Scientist: The target is a SiaC family regulatory phosphoprotein domain-containing protein from Pseudomonadota, or possibly one domain of it: MTDIYIPATSDTPEINFKFSSNTLSMSGEAYPENGVEFFRPILRQLQSHLTSLNGDAIEFNFQLTYFNSVSTKIFFSMFELLNEYAKAHPNCVLLNWHHDEDDDTILELGQDIQEDFTWIDFNAVVLA

The starting design is a 93-residue minibinder: QEKPPFDYDEFEELKEEYEEAKEALKEAISSSSSSSSSSSSSSLLKVFFQVMIFLFDLSFDEIEELANNGELSSEEAKEELQEVIEELRQLLQ

Predicted complex (target, then binder):
């Protein structure tokens, strides 16, 4: 599976999914005009990659500073896929959830994800 | 050739077409899971299809909302909806 790199724009995040090293990251801001169209091919490639793995460890770095409600729903879908992989392969998914110290909204979303996706190893990180 | 504005009857036909494709995908998922399967690949694939159905519903709703708000023209909305339906059908293959 080929690595995905999509540079950030004013309303779409940087996507850096290094499938070759199982190190995935999303950073910046996410309020794309058509969020499902932006993320759908990324989710297809993620699923294809997860299917090709046999218990390999994955690290996901979530580093978004702003995102809209459609993006939030898509993130839950993305972590649902990762959680299903982690369910079959315990302790093989680490989620580094980056948040500003003062941003209760992003922190609360991270806490909801931790509560809903119990097979994912969760690590809250304060953005520098 | 006459190019009428977006017609709600045509939109409703697209919506019916979408719902039929969605139901076909749901039946395909249900059929493939009828075998006793605790394999991780089977569970991951089922979750993926459920996620994709959710995302297609979101796409359809977003396009409908943009068309109703005037942010998409009727022809643009029709093209986007047809693409969503085609992509959904490709998952059946």
């Amino acid at each position: 599976m080929t690595d995905i790199y999509i540079p950030a724009t004013s309303d779409t995040p940087e996507i850096n999914f290094k499938f070759s090293s199982n190190t995935l990251s999303m950073s910046g801001e996410a309020y794309p005009e058509n969020g499902v169209e932006f993320f759908r091919p990324i989710l297809r490639q993620l699923q294809s990659h997860l299917t090709s793995l046999n218990g390999d460890a994955i690290e996901f770095n979530f580093q978004l500073t702003y995102f809209n409600s459609v993006s939030t729903k898509i993130f839950f879908s993305m972590f649902e896929l990762l959680n299903e992989y982690a369910k079959a392969h315990p302790n093989c998914v680490l989620l580094n959830w980056h948040h500003d110290e003062d941003d209760d909204t992003i922190l609360e979303l991270g806490q909801d994800i931790q509560e809903d996706f119990t097979w994912i190893d969760f690590n809250a990180v304060v953005l520098a | 050739q006459e190019k009428p504005p977006f017609d709600y009857d045509e939109f409703e036909e697209l919506k019916e077409e979408y719902e039929e494709a969605k139901e076909a995908l749901k039946e395909a998922i249900s059929s493939s899971s009828s075998s006793s399967s605790s394999s991780s690949s089977s569970s991951l694939l089922k979750v993926f299809f459920q996620v994709m159905i959710f995302l297609f519903d979101l796409s359809f709703d977003e396009i409908e909302e943009l068309a109703n708000n005037g942010e998409l023209s009727s022809e643009e909305a029709k093209e986007e909806l047809q693409e969503v339906i085609e992509e959904l059908r490709q998952l059946l293959q």

Where do they meet?

Colleague: On a mostly helical target surface, where hydrophobic V36, L43, L50, I74 and L81 lie among basic R40, R44 and K73 and acidic E80 and E84. The binder's helix 2 presents S43, L44, V47, F48, V51, M52, F54, F56 and L58, while E87 on its helix 3 forms salt bridges with target R40 and R44. All structures and binding effects here are computed estimates that experiments would have to confirm.

Scientist: With that as the working design, what do the binder mutations L44V and L58M do?

Colleague: They are predicted to be tolerated, with no real gain, so neither is kept. The shorter V44 still meets target L50 and E84, but trades L81 for T51 and Y85. M58 retains target V36 and K73 and adds V70. Both replacements are hydrophobic, which may explain why they serve about as well as the originals.

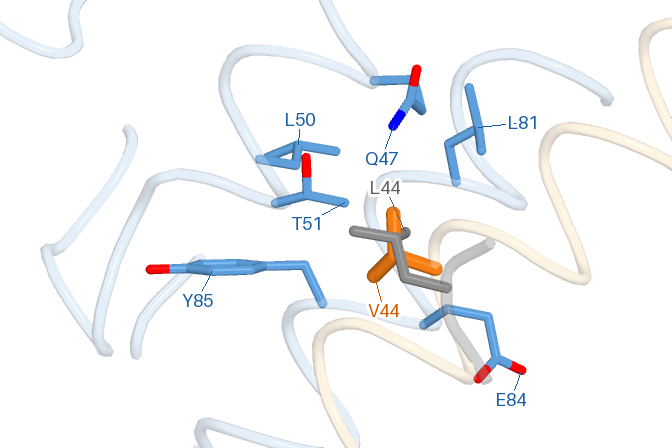
L44V beside target L50, T51, L81, E84 and Y85, with the old side chain gray, the new one orange and target residues blue. These views use one predicted model apiece and draw its polar contacts as dashes; a bond that most other predictions lack is treated as absent in the text.

Scientist: What about L44P with E62L?

Colleague: That is expected to be a far weaker binder. L44 normally rests against target L50, L81 and E84, and E62 grazes target N34, V36 and V70, but the variant cannot be placed reliably. Proline lacks the backbone hydrogen that helices use for bonding, so it may disturb helix 2, though E62L could also contribute.

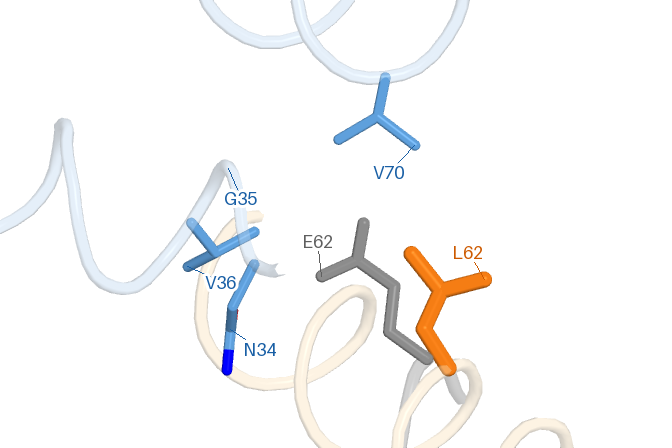
E62L near target N34, V36 and V70, with the variant laid onto the earlier design's pose.

Scientist: And F56E together with L58V?

Colleague: The pair is predicted to diminish binding greatly. Beforehand, F56 lies against target R40, and L58 against target V36 and K73. Afterwards there is no trustworthy binding arrangement, so the contacts cannot say which mutation is responsible.

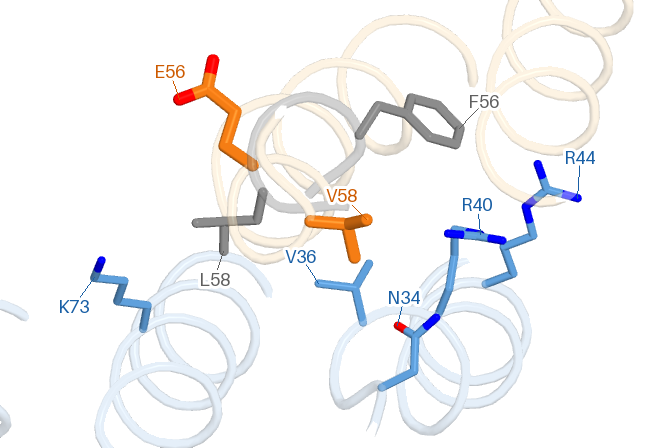
F56E and L58V overlaid on the earlier pose, near target V36, R40 and K73.

Scientist: How do F48A and L55F fare?

Colleague: They are expected to hurt. F48 spans target R44, Q47 and L81, whereas alanine reaches only Q47. F55 turns leucine's glancing contact into packing against target V36, F39, R40, L43 and I74, but binder M52 and F56 lose target R40. The new ring apparently fails to make up for the packing lost elsewhere.

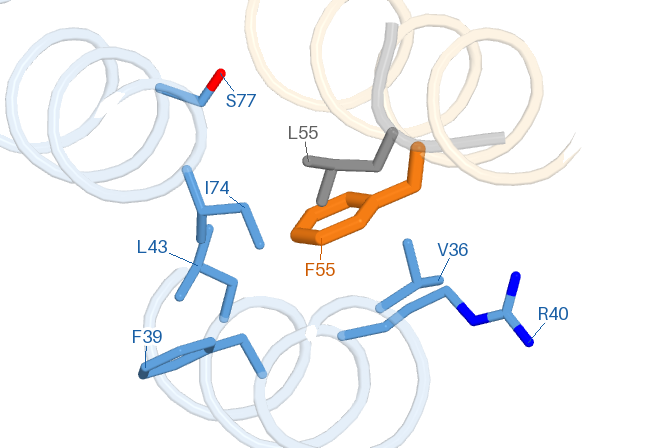
L55F among target V36, F39, R40, L43, I74 and S77.

Scientist: Suppose L44V is paired with E62I?

Colleague: That design is far inferior by the score, and its position on the target is uncertain. Since L44V is tolerated alongside L58M, suspicion falls on E62I. Binder E62 only skims the target, and both designs that make it hydrophobic fare badly, so this edge position may prefer a polar side chain.

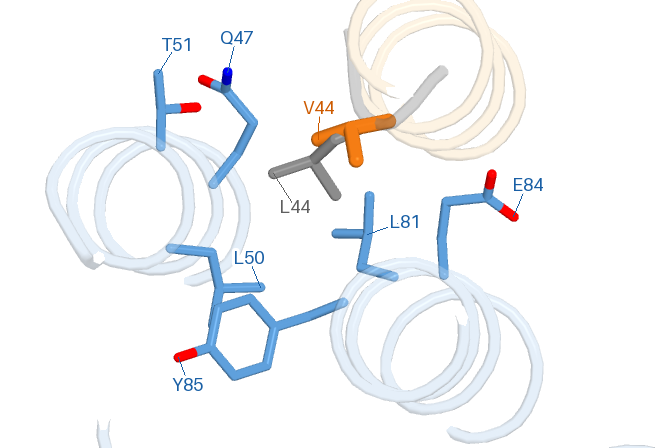
L44V superimposed on the earlier pose, beside target L50, L81 and E84.

Scientist: What comes of V47S and E87D?

Colleague: They are predicted to be damaging. V47 fits against target E80, L81 and E84, while the small, polar serine hardly reaches that patch. D87 keeps the salt bridge to target R40 but loses the one to R44, probably because aspartate is a carbon shorter. Either loss could matter.

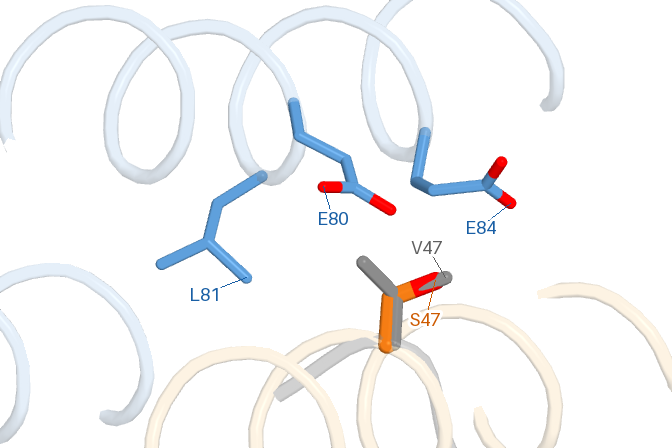
V47S next to target E80, L81 and E84.

Scientist: What happens with F56E and L66R?

Colleague: They are predicted to boost binding greatly, and this becomes the working design. Where phenylalanine leaned on target R40, E56 forms a salt bridge with it. Position 66 on helix 2, previously without steady contact, now brushes target E33. Binder L55 takes over target V36 from L58, and binder L44 loses target L81. Charge pairing is a plausible cause, but F56E fares badly with L58V, so its partner mutation matters and it cannot take sole credit.

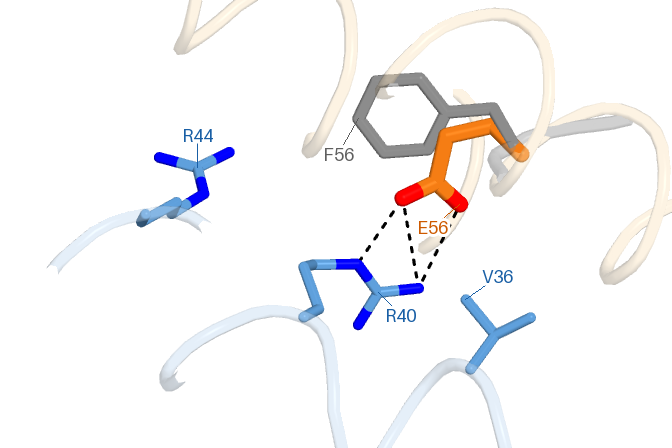
F56E with target V36, R40 and R44.

Scientist: On that background, what do L25V and E83S do?

Colleague: They are expected to help, and both join the working design. Position 25 on helix 1 and position 83 on helix 3 make no lasting contact with the target, before or after. Yet binder L44 regains target L81, and binder L58 regains target V36. The effect may be indirect, through how the binder's helices settle together.

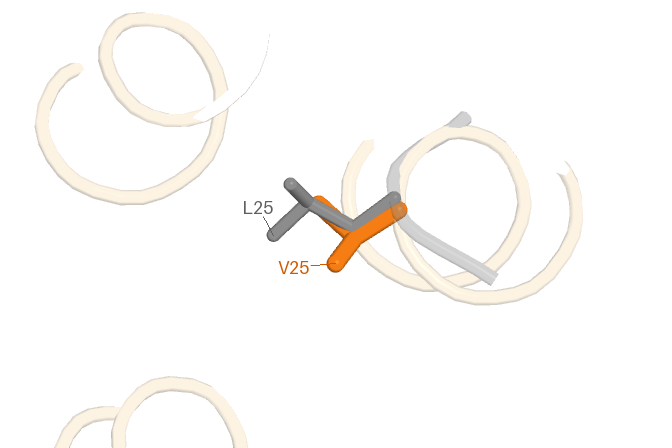
L25V, with no target residue near enough to be drawn.

Scientist: How about S43I with E87F?

Colleague: The result is expected to be a much weaker binder. I43 touches target E84 just as serine does. F87 lies against target R40 and R44, but gives up both salt bridges and a backbone hydrogen bond to R44. That suggests mere contact with these arginines is no substitute for an opposite charge.

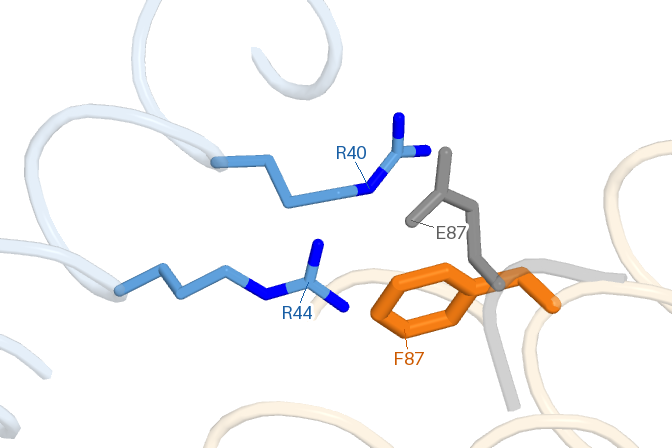
E87F beside target R40 and R44.

Scientist: And V51L with E80L?

Colleague: Those are predicted to be very damaging. Binder V51 sits against target S77 in the middle of the interface, while binder E80, on helix 3, has no persistent target partner. The variant has no dependable placement, so its contacts offer no explanation. Leucine might crowd position 51, or the binder might need its glutamate at 80.

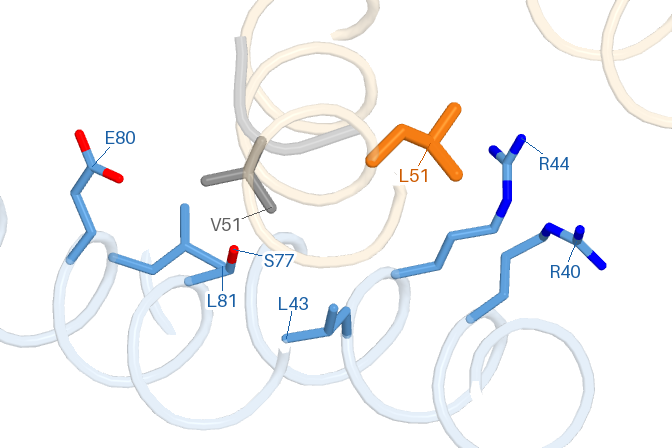
V51L set onto the earlier pose, among target L43, S77, E80 and L81.

Scientist: What do V47K and S59A give?

Colleague: The design is about level by the score, so the working design stands. K47 keeps valine's contacts with target E80, L81 and E84, presumably through its long hydrocarbon stem, with no salt bridge evident. A59, on helix 2, meets target V36 as serine does.

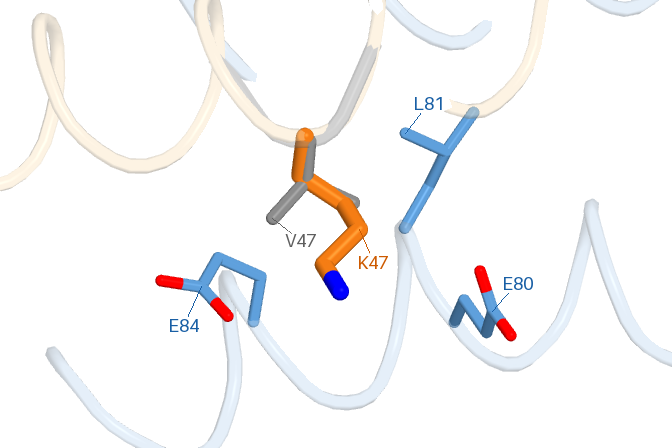
V47K against target E80, L81 and E84.

Scientist: What if V47K comes with E87F instead?

Colleague: That combination is predicted to diminish binding. K47 again holds the same patch, but F87 only rests on target R40, without either salt bridge. Because V47K is tolerated with S59A, losing the glutamate at 87 is the likelier cause.

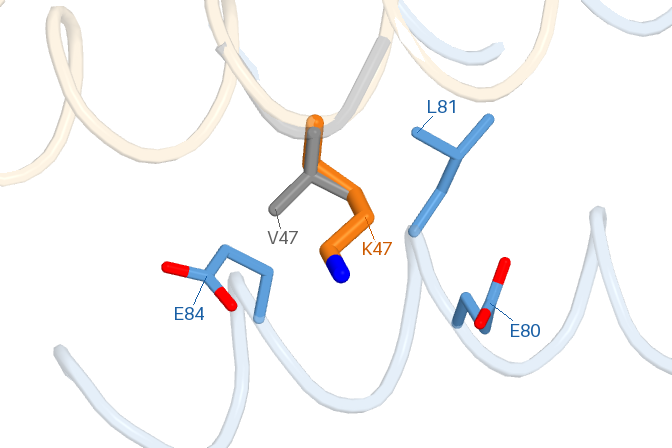
V47K in the design carrying E87F, near target E80, L81 and E84.

Scientist: And S43I combined with E80L?

Colleague: They are expected to hurt badly. Binder S43 ordinarily touches target E84 and binder E80 has no steady contact, but where the variant sits is unclear. Each mutation also appears in another very poor design, so neither can be singled out. Both replace a polar side chain with a greasy one, which may be costly where solvent reaches.

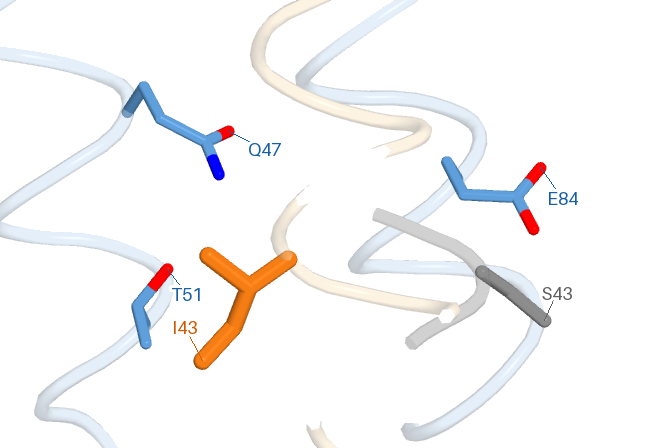
S43I mapped onto the earlier pose, near target Q47, T51 and E84.

Scientist: What about two lysines, L58K and E87K?

Colleague: Binding is predicted to diminish sharply. K58 exchanges packing on target V36 and K73 for a positive charge close to K73. K87 puts another beside target R40, where glutamate makes a salt bridge. Repulsion at both places is the natural reading.

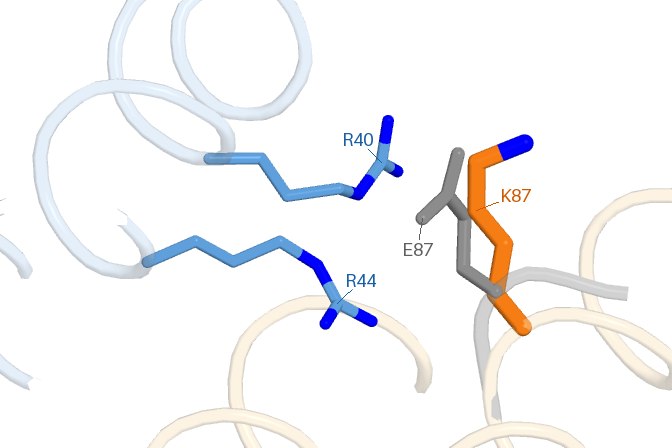
E87K alongside target R40 and R44.

Scientist: How does L44P do with L55Y?

Colleague: By the score, it is far inferior. L44 covers target Q47, L50, L81 and E84, whereas proline just grazes Q47, and neighboring binder S43 and V47 lose contacts too. Y55 extends leucine's packing on target V36 and L43 to F39, R40, I74 and S77, with a hydrogen bond to S77. Both designs with P44 fare very badly, which points to proline, though it does not clear tyrosine.

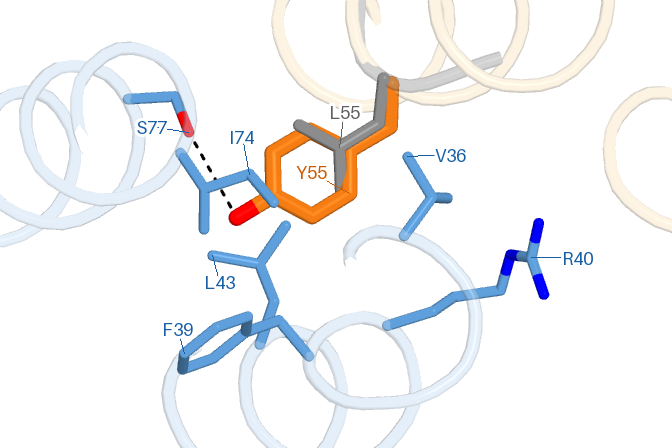
L55Y surrounded by target V36, F39, R40, L43, I74 and S77.

Scientist: What is the effect of Y18L and S40P?

Colleague: They are predicted to be severely damaging. Y18, on helix 1, makes no regular target contact, and S40, on helix 2, only skims target A88 and H89. No reliable complex emerges to explain the result. Proline could distort the helix, or removing tyrosine could unsettle the binder's fold.

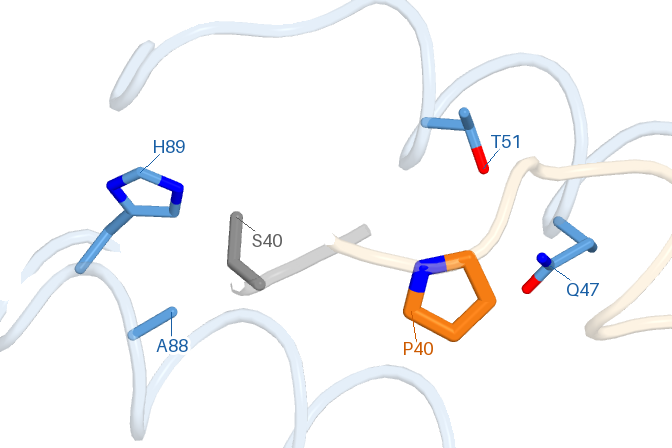
S40P placed on the earlier pose, near target Q47, T51, A88 and H89.

Scientist: And S40Y with L55V?

Colleague: These are expected to make little difference and are not carried forward. Y40 turns a light touch on target A88 into packing, while the shorter V55 keeps target V36 but loses L43. The gain and loss may offset each other, or both may be unimportant.

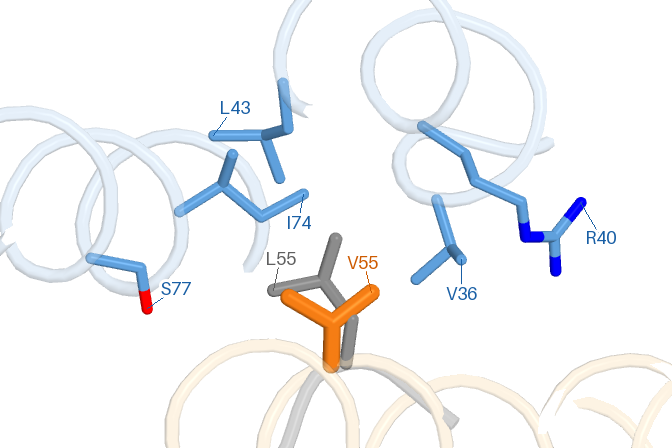
L55V near target V36, R40, L43, I74 and S77.

Scientist: What do S41A and F48T do?

Colleague: That design is expected to be a weaker binder. Position 41, on helix 2, has no steady target contact either way. T48 keeps target Q47 but loses R44 and L81, just as alanine does there. A small side chain seems unable to span the surface that the ring covers.

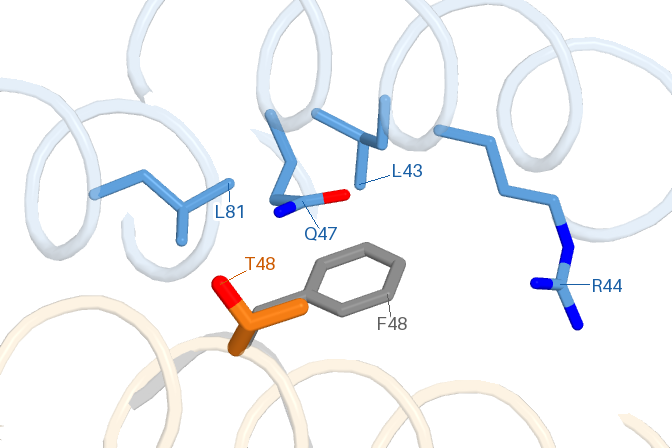
F48T with target L43, R44, Q47 and L81.

Scientist: And S41A with Q90N?

Colleague: The pair is predicted to be tolerated, without advantage, and the working design is unchanged. A41 still has no target partner, and N90, on helix 3, loses only glutamine's faint contact with target R44. Seeing S41A accepted here strengthens the case that F48T causes the previous setback.

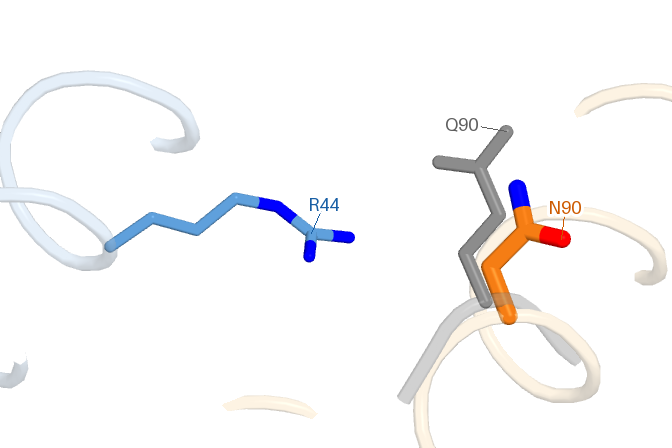
Q90N near target R44.

Scientist: Which design is best overall?

Colleague: The one carrying L25V, F56E, L66R and E83S. It is expected to be a far stronger binder than the start, and its interface is predicted with confidence: QEKPPFDYDEFEELKEEYEEAKEAVKEAISSSSSSSSSSSSSSLLKVFFQVMIFLEDLSFDEIEERANNGELSSEEAKEELQSVIEELRQLLQ

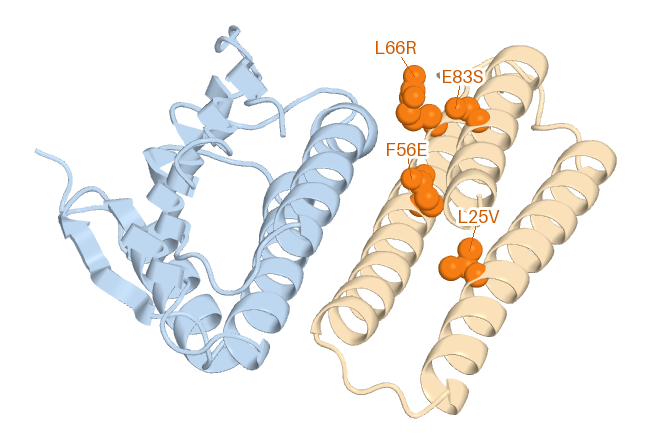
The whole final complex, with the target pale blue, the binder pale orange and the side chains that differ from the start as orange spheres.

Scientist: So what does this target want from a binder?

Colleague: The predictions favor a hydrophobic helical face with acidic partners for the target's arginines. Binder E56 pairs with target R40, and binder E87 has the charge and length to reach both R40 and R44. Along helix 2, they favor an aliphatic residue at 44 against target L50, valine or lysine at 47 against target L81, and phenylalanine at 48 across target R44, Q47 and L81. The best design also keeps binder V51 on target S77, M52 on the arginines, F54 on target K73, and leucines at 55 and 58 on target V36. Positions away from the interface deserve attention too, as L25V with E83S suggests.

The predictions disfavor small residues at 48, proline at 40 or 44, replacing E87, and lysines facing target R40 and K73. Designs with bulky hydrophobic residues at binder 43, 62 or 80 also fare poorly. Since the mutations all come in pairs, these preferences for single positions remain inferences.